# Side-chain preferences of an antibody Fv modelled against RimP

The target is a Mycoplasmopsis protein containing a ribosome maturation factor RimP N-terminal domain.

Target sequence: MDYKKMLSDKFGDLILSAKQTNTFGKTLEVVVDFTDLKKVEEISKEISEFLDSQDWFSDEYFLEVLSKGEDIEISIQNISNYIGKDLKIFFAKSFEGNESIIAKLLDTNEEEIKVQWNKKGNIRKISLKKDAIQKIEKYIKF

Starting Fv, with heavy (HC) and light (LC) chains each numbered sequentially: VH: QVQLQQPGAELVQPGTSVRLSCKASGYTFDDGWMHWVKQRPGQGLEWIGEILPGFDVINYNEKFKTKATLTVDKSSSTAYMQLSSLTSEDSAVYYCTRGDSIPGYFDYWGQGTLVTVSA VL: DIQMTQSPASLSASVGETVTITCRASGNIGKLLAWYQQKQGKSPQLLVYNINKLEDGVPSRFSGSESGTQYSLKINSLQPEDFGSYYCQHTRRIPLTFGSGTKLELK

In silico complex, binder last:
């Protein structure tokens, strides 16, 4: 059954994906194009009511409605909002043999970012030209 | 095989500048840190600074920040250090040395350039 | 800045003796400590890195160790080619600093 098509026929482009999972029993997992939790709650009620009217959706299904995740990629133009944060920095060409590094953003200007790179205990503060950076992602330490 | 070639000596006058060279071969010049180290006669070793040629990343020992300027010519795989406003305190042997990428120990050294500043 | 305090400044010993040179770091350098040998008129050469790892070609009579912020280079059964100057160095962060050196002389 194409769950995304069925839900999209009712709810339009708000349905980003719909699939069955088995994490906690038989679950219909629906991802919606909202990041606001109140809007996710509101549309979840409407999706639940719609599914309750469908003959194939039984009491053995759990419904899980999720917001889309935040994009982990950071715009280099807005990088100043991430001063003090750990970032994963990808390079257009190899940096010391690395495709990417993890470093803490210290400062930024129009042309460069200054980061603190901890290379296996070897700590360096380095200024990287924005032109040398392919992309930047959020990094969460565990 | 990794080699770092330096001129043997430079005789210079006080108040002038000198540019020391270090020609690298046997490795990918752009990927290795080049370091400069000072040794006065009968004295220990002082780290001056480092440069990563592929990205033009430069870090100085604060003591040398106004004395030394590090540059590279990537096309000739040559690192340079310019010493400005020379005094007798600048008379020393100056080494270039390669830092291993991880963890950055000095595994290959040039033979050193003896700079003599004479009045 | 992290300072490396090295001792002794000079040491006289005979061939066959065992000697120990020490360095103390003024702050946490983790395992980022190296030892260099410099023979008179020559460039320094890396002997030991990461506290206790021998560079290729270095004889096993050389060994490194740590205790807290104190680091030691031990040379068992000195050979004639071991006389010269020895320096410790940290690579934790800039400025990279060396110990003041130990001149190892034939007694």
């Amino acid at each position: 059954m194409d769950y995304k098509k069925m839900l999209s026929d009712k709810f339009g482009d708000l349905i980003l994906s719909a699939k069955q999972t088995n994490t906690f029993g038989k679950t219909l997992e629906v991802v919606v194009d909202f990041t606001d939790l109140k809007k996710v709650e509101e549309i979840s009620k409407e999706i639940s009511e719609f599914l309750d009217s469908q003959d194939w959706f039984s009491d053995e299904y759990f419904l899980e409605v999720l917001s889309k995740g935040e994009d982990i990629e950071i715009s280099i133009q807005n990088i100043s909002n991430y001063i003090g944060k750990d970032l994963k920095i990808f390079f257009a060409k190899s940096f010391e043999g690395n495709e990417s590094i993890i470093a803490k953003l210290l400062d930024t200007n129009e042309e460069e970012i200054k980061v603190q790179w901890n290379k296996k205990g070897n700590i360096r503060k380095i200024s990287l030209k924005k032109d040398a950076i392919q992309k930047i992602e959020k990094y969460i330490k565990f | 095989q990794v080699q770092l070639q330096q001129p043997g000596a430079e005789l210079v006058q006080p108040g002038t500048s000198v540019r020391l060279s270090c020609k690298a071969s046997g490795y990918t010049f752009d990927d290795g840190w080049m370091h400069w180290v000072k040794q006065r006669p009968g004295q220990g070793l002082e780290w001056i600074g480092e440069i990563l040629p592929g990205f033009d990343v430069i870090n100085y020992n604060e003591k040398f920040k106004t004395k030394a300027t590090l540059t590279v010519d990537k096309s000739s795989s040559t690192a340079y250090m310019q010493l400005s406003s020379l005094t007798s305190e600048d008379s020393a042997v100056y080494y270039c040395t390669r830092g291993d990428s991880i963890p950055g120990y000095f595994d290959y050294w040039g033979q050193g350039t003896l700079v003599t500043v004479s009045a | 800045d992290i300072q490396m305090t090295q001792s002794p400044a000079s040491l006289s010993a005979s061939v066959g003796e065992t000697v120990t040179i020490t360095c103390r770091a003024s702050g946490n350098i983790g395992k980022l400590l190296a030892w260099y040998q410099q023979k008179q008129g020559k460039s320094p050469q890396l002997l030991v890195y990461n506290i206790n790892k021998l560079e290729d070609g270095v004889p096993s009579r050389f060994s490194g160790s740590e205790s807290g912020t104190q680091y030691s280079l031990k040379i068992n059964s000195l050979q004639p080619e071991d006389f010269g100057s020895y320096y410790c160095q940290h690579t934790r962060r800039i400025p990279l600093t060396f110990g003041s050196g130990t001149k190892l002389e034939l007694k």

All structures and outcomes described here are computational predictions, not laboratory measurements.

## CDR-H3 and CDR-L3

The first variant carries HC I102->G in CDR-H3. The starting design cannot be placed on the target with confidence, so the isoleucine has no assignable contacts. The variant scores above the start and becomes the reference, the best design so far, on which the next substitution is made. HC G102 forms a backbone hydrogen bond to target K119. Glycine removes bulk and permits more backbone conformations, which may let the loop approach the target.

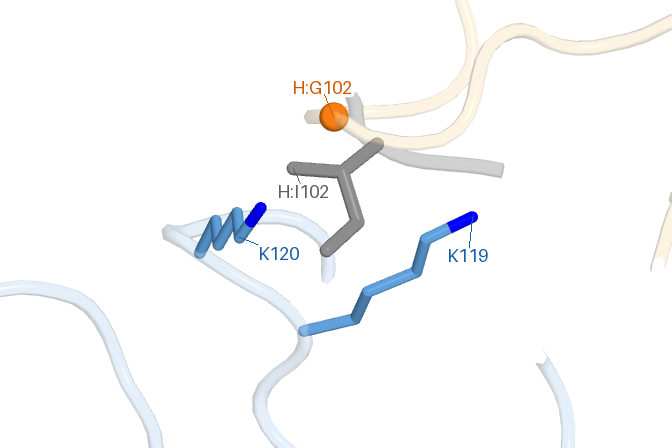
HC I102->G beside target K119 and K120, with the old side chain in gray, the new one in orange and target residues in blue. Each close-up shows one of several predicted models, with close polar atoms joined by dashes; the discussion ignores those that don't recur across predictions.

LC T91->S alters a CDR-L3 threonine whose backbone hydrogen-bonds to target N122. The modelled interaction gets weaker, and threonine stays. Serine only grazes target N122 and R124, and the bond from HC G102 to target K119 also disappears. Since serine keeps the hydroxyl but lacks the methyl group, the branched shape of threonine may be what positions the backbone.

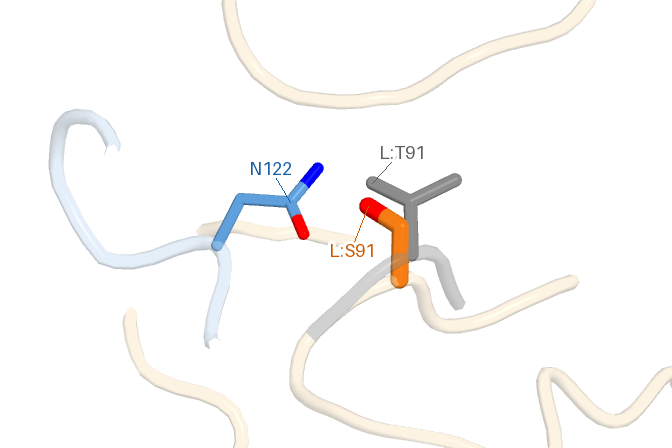
LC T91->S shown with target N122.

LC T91->I replaces the same threonine, again starting from its backbone bond to target N122. This variant scores above the reference and takes its place. Isoleucine preserves that bond, and HC D31 gains a hydrogen bond to the backbone of target G97, although HC L52 loses its packing on target E96 and HC G102 its bond to target K119. Taken with the serine result, this suggests that the position benefits from a β-branched side chain and has no need of a hydroxyl.

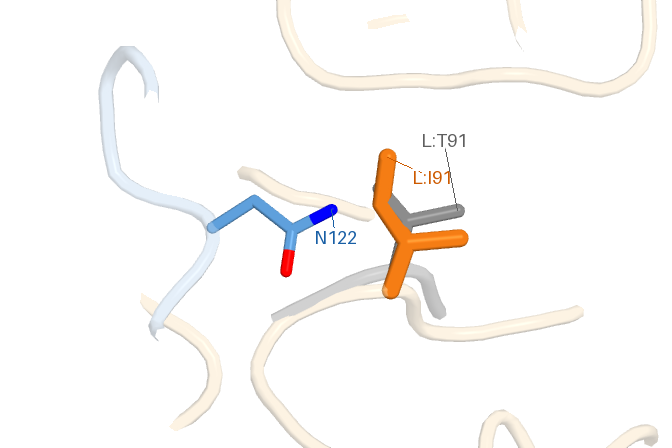
LC T91->I shown with target N122.

In CDR-H3, HC G99->E puts an acidic side chain where glycine makes no persistent contact with the target. The modelled interaction strengthens, and the glutamate is carried forward. It forms salt bridges with target K119 and R124, which probably outweigh its proximity to the like-charged target E96. HC L52 regains its packing on target E96 and HC N59 bonds to the backbone of target K125, while the contacts of HC D31 with target G97 and of LC L32 with target N122 are lost.

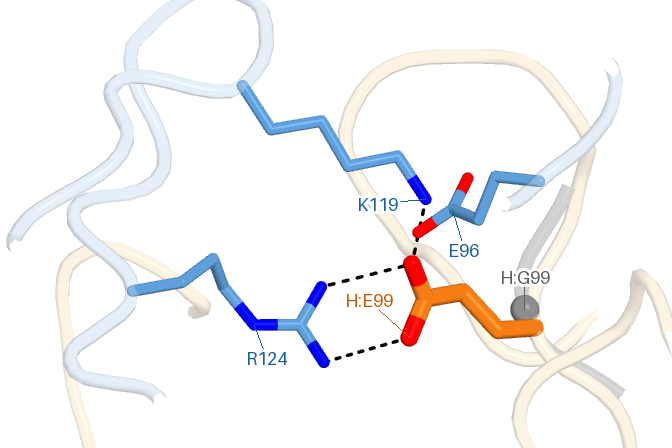
HC G99->E among target E96, K119 and R124.

## CDR-L1 and CDR-H2

LC L32->W enlarges a CDR-L1 leucine that rests against G121, in a loop of the target. The variant scores far below the reference and is discarded. Tryptophan packs on target K120 as well as G121, and LC I91 and I94 gain packing on target N122 and R124, respectively. However, HC D31 loses its hold on target S94 and E96, and HC W33 no longer packs on target R124. The large ring may shift the whole Fv, adding light-chain contacts at the heavy chain's expense.

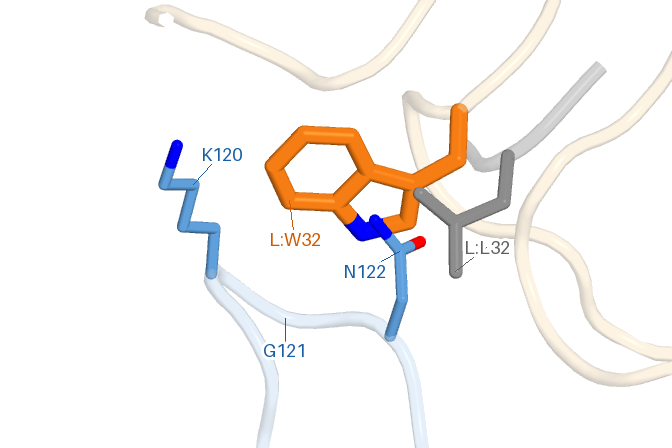
LC L32->W beside target K120, G121 and N122.

The CDR-H2 asparagine changed by HC N59->T hydrogen-bonds to the backbone of K125, in a target strand. With threonine the modelled interaction is weaker, so asparagine remains. The new residue makes only marginal contact with target K125, and packing is lost between HC W33 and target R124 and between LC R92 and target I123. Threonine is also polar, but its hydroxyl probably cannot reach as far as the amide.

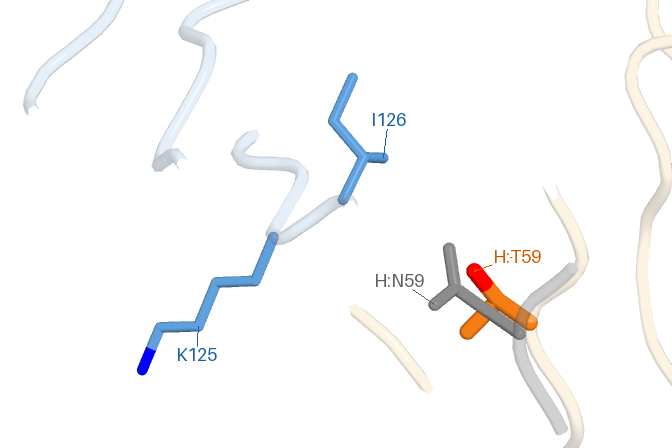
HC N59->T next to target K125 and I126.

## CDR-H3 and the neighbouring light-chain loops

HC S101->T/G102->F changes adjacent residues that lie only loosely against the target, the serine at K120 and the glycine at K119 and K120. The pair scores below the reference, and neither substitution is kept. HC T101 makes a backbone hydrogen bond to target K119 and HC F102 packs on target K120, but HC P103 loses its own packing on that lysine and HC L52 leaves target E96. Added bulk may reshape the loop, though the effect cannot be assigned to either substitution alone.

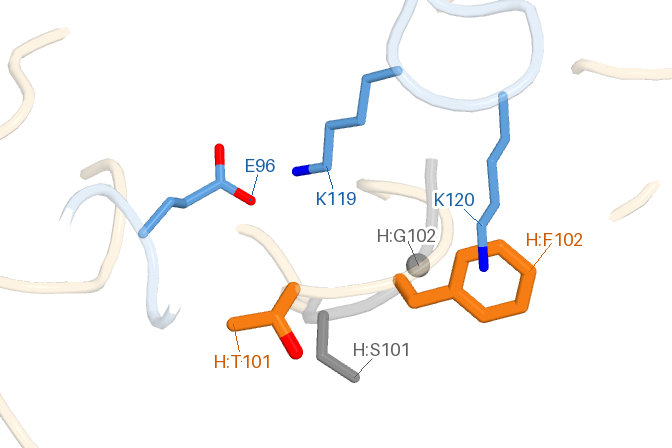
HC S101->T/G102->F with target E96, K119 and K120.

HC E99->D shortens the glutamate that pairs with target K119 and R124 near target E96. The modelled interaction weakens, and glutamate is retained. Aspartate keeps the salt bridge to K119 and remains close to E96, but loses the bridge to R124. HC E50 and LC I94 now pack on that arginine in place of HC W33, while HC L52 and N59 lose their contacts with target E96 and K125, respectively. The charge is unchanged, so the extra methylene of glutamate is probably needed to reach both basic residues.

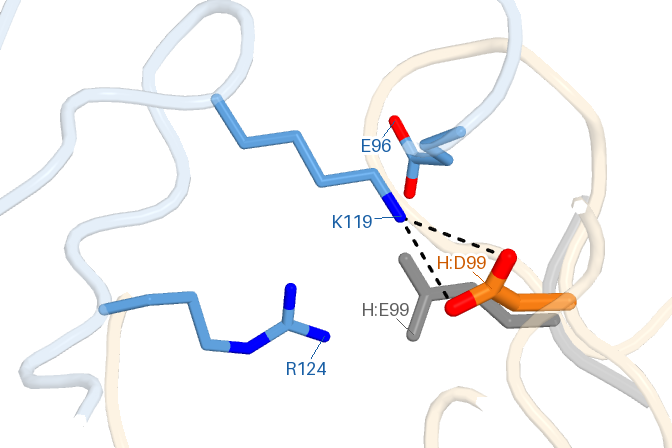
HC E99->D among target E96, K119 and R124.

LC L32->A trims the leucine that packs on target G121. This variant falls below the reference in score and is set aside. Alanine merely brushes target N122. LC I91 gains packing on that asparagine, but HC D31 loses its bond to target S94 and HC P103 its packing on target K120. With both alanine and tryptophan scoring below leucine, a medium-sized side chain appears to fit this loop best.

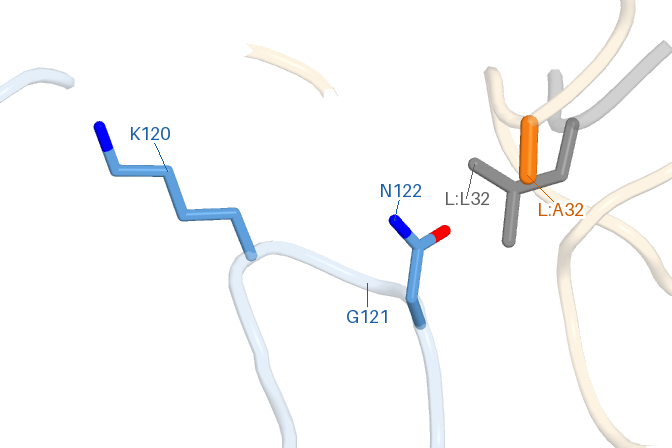
LC L32->A beside target K120, G121 and N122.

HC S101->Y introduces an aromatic ring where serine has only slight contact with target K120. The modelled interaction gets weaker, leaving the reference unchanged. Tyrosine engages K120 no more than serine does, while HC D31 loses its bond to target S94 and HC L52 its packing on target E96. The ring seems to add bulk without finding a partner, but the local contacts do not explain those distant losses.

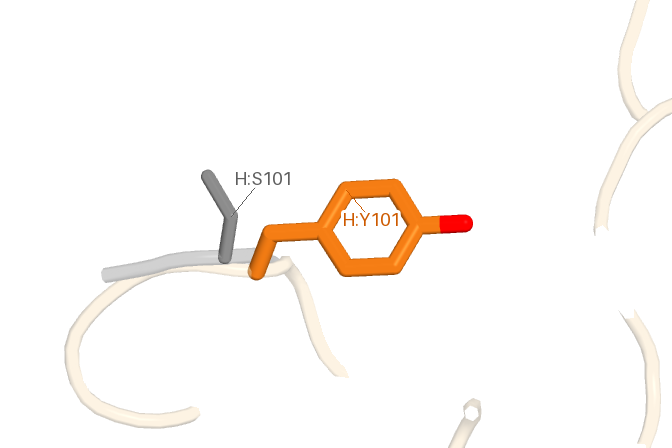
HC S101->Y, with no target residue close enough to be drawn.

LC R92->A removes a CDR-L3 arginine that hydrogen-bonds to the backbone of target G121, packs on target I123 and pairs with I123 backbone to backbone. The variant scores far below the reference, and arginine stays. Of these contacts, alanine keeps only the backbone pairing. HC E50 gains packing on target R124, but HC W33, L52 and P103 lose theirs on target R124, E96 and K120, respectively. Arginine offers both a long aliphatic stem and a hydrogen-bonding tip, which together probably anchor the Fv at this loop and strand.

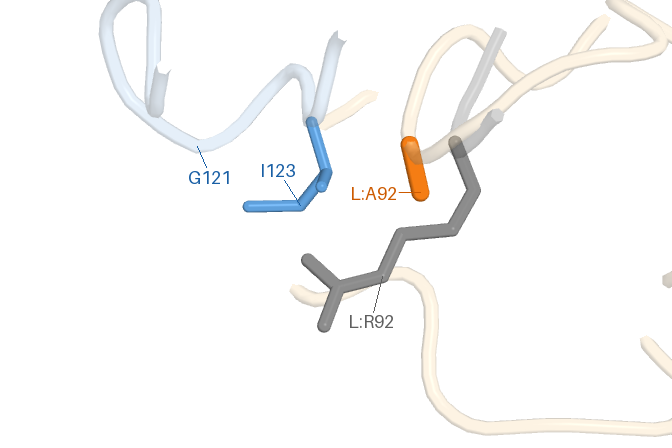
LC R92->A with target G121 and I123.

## CDR-H1 and CDR-L3

The next variant combines HC W33->F/LC I94->S. The CDR-H1 tryptophan hydrogen-bonds to target E96 and packs on target E96 and R124, whereas the CDR-L3 isoleucine has no lasting target contact. The modelled interaction gets stronger, and both substitutions enter the reference. Phenylalanine keeps the packing without the hydrogen bond, and serine likewise has no lasting contact. HC D31 now packs on target S94 and bonds to the backbone of target E96 and G97, although HC L52 loses its packing on E96. The smaller ring may let CDR-H1 settle closer to this target loop, but neither substitution is tested alone.

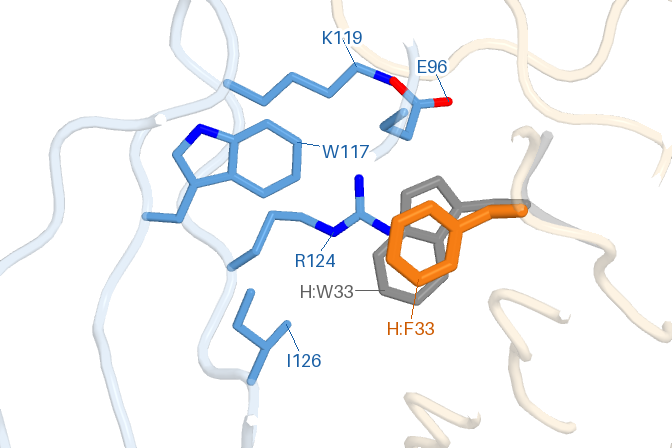
HC W33->F with target E96, W117, K119, R124 and I126.

HC D31->Y replaces that CDR-H1 aspartate, which hydrogen-bonds to target S94 and to the backbone of E96 and G97 while packing on S94 and E96. The variant scores below the reference and is not adopted. Tyrosine retains the packing but none of the hydrogen bonds. A compact carboxylate can accept bonds from several closely spaced donors, a role that a bulky phenol seems unable to fill.

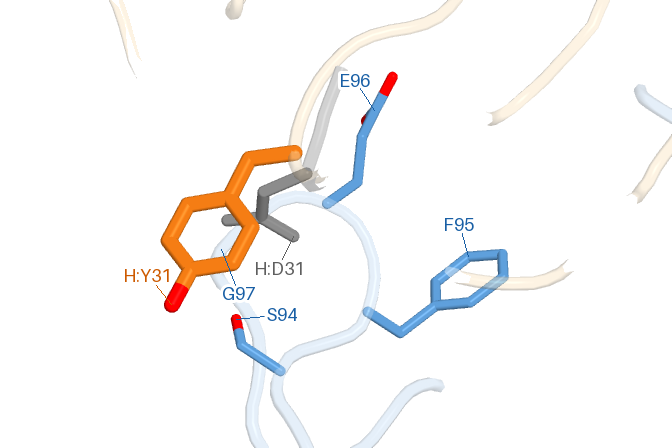
HC D31->Y against target S94, F95, E96 and G97.

LC L96->Y changes a CDR-L3 leucine that does not consistently touch the target. The variant scores about level with the reference, which keeps its leucine. Tyrosine both hydrogen-bonds to and packs on target N122, and the contacts do not explain why this brings no clear gain.

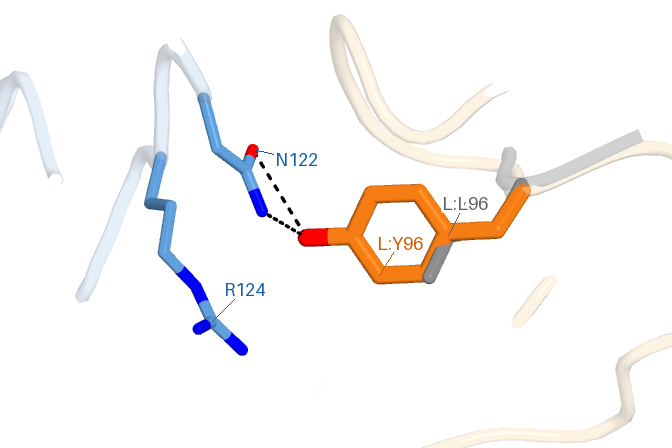
LC L96->Y near target N122 and R124.

## The resulting interface

The best design overall carries HC W33->F/G99->E/I102->G and LC T91->I/I94->S. It scores far above the start, and its interface is predicted with confidence.

Final sequence: VH: QVQLQQPGAELVQPGTSVRLSCKASGYTFDDGFMHWVKQRPGQGLEWIGEILPGFDVINYNEKFKTKATLTVDKSSSTAYMQLSSLTSEDSAVYYCTREDSGPGYFDYWGQGTLVTVSA VL: DIQMTQSPASLSASVGETVTITCRASGNIGKLLAWYQQKQGKSPQLLVYNINKLEDGVPSRFSGSESGTQYSLKINSLQPEDFGSYYCQHIRRSPLTFGSGTKLELK

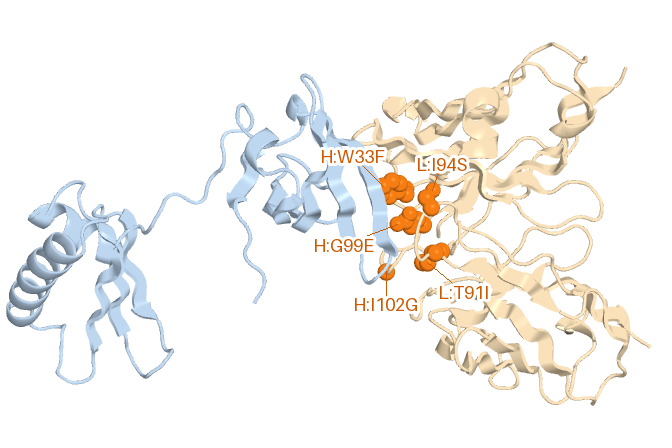
The whole final complex, with the target in pale blue, the binder in pale orange and the side chains that differ from the start as orange spheres.

Against the basic target residues K119 and R124, the predictions favor an acid with the reach of glutamate at HC 99, accompanied by a salt bridge from HC E50 to R124. Along the target's 121–125 stretch, they favor arginine at LC 92, a β-branched hydrophobic residue at LC 91, medium-sized leucine at LC 32 and an amide at HC 59. Backbone bonds from HC D100, S101 and P103 engage target K119, K120 and N122, and small residues are preferred at HC 101 and 102.

At the target's 91–97 loop, the predictions favor a compact hydrogen-bond acceptor at HC 31. An aromatic ring at HC 33 lies against target E96 and R124, with phenylalanine supported only in combination with LC S94. HC L52, F55 and V57, none of them varied, supply hydrophobic packing that together covers target F91, F95, I126 and A132.

The changes to avoid are large rings at LC 32, HC 31 or HC 101, and shorter side chains at LC 32, LC 91, LC 92, HC 59 or HC 99. An added local contact is not enough to strengthen the modelled interaction, particularly when it displaces contacts elsewhere.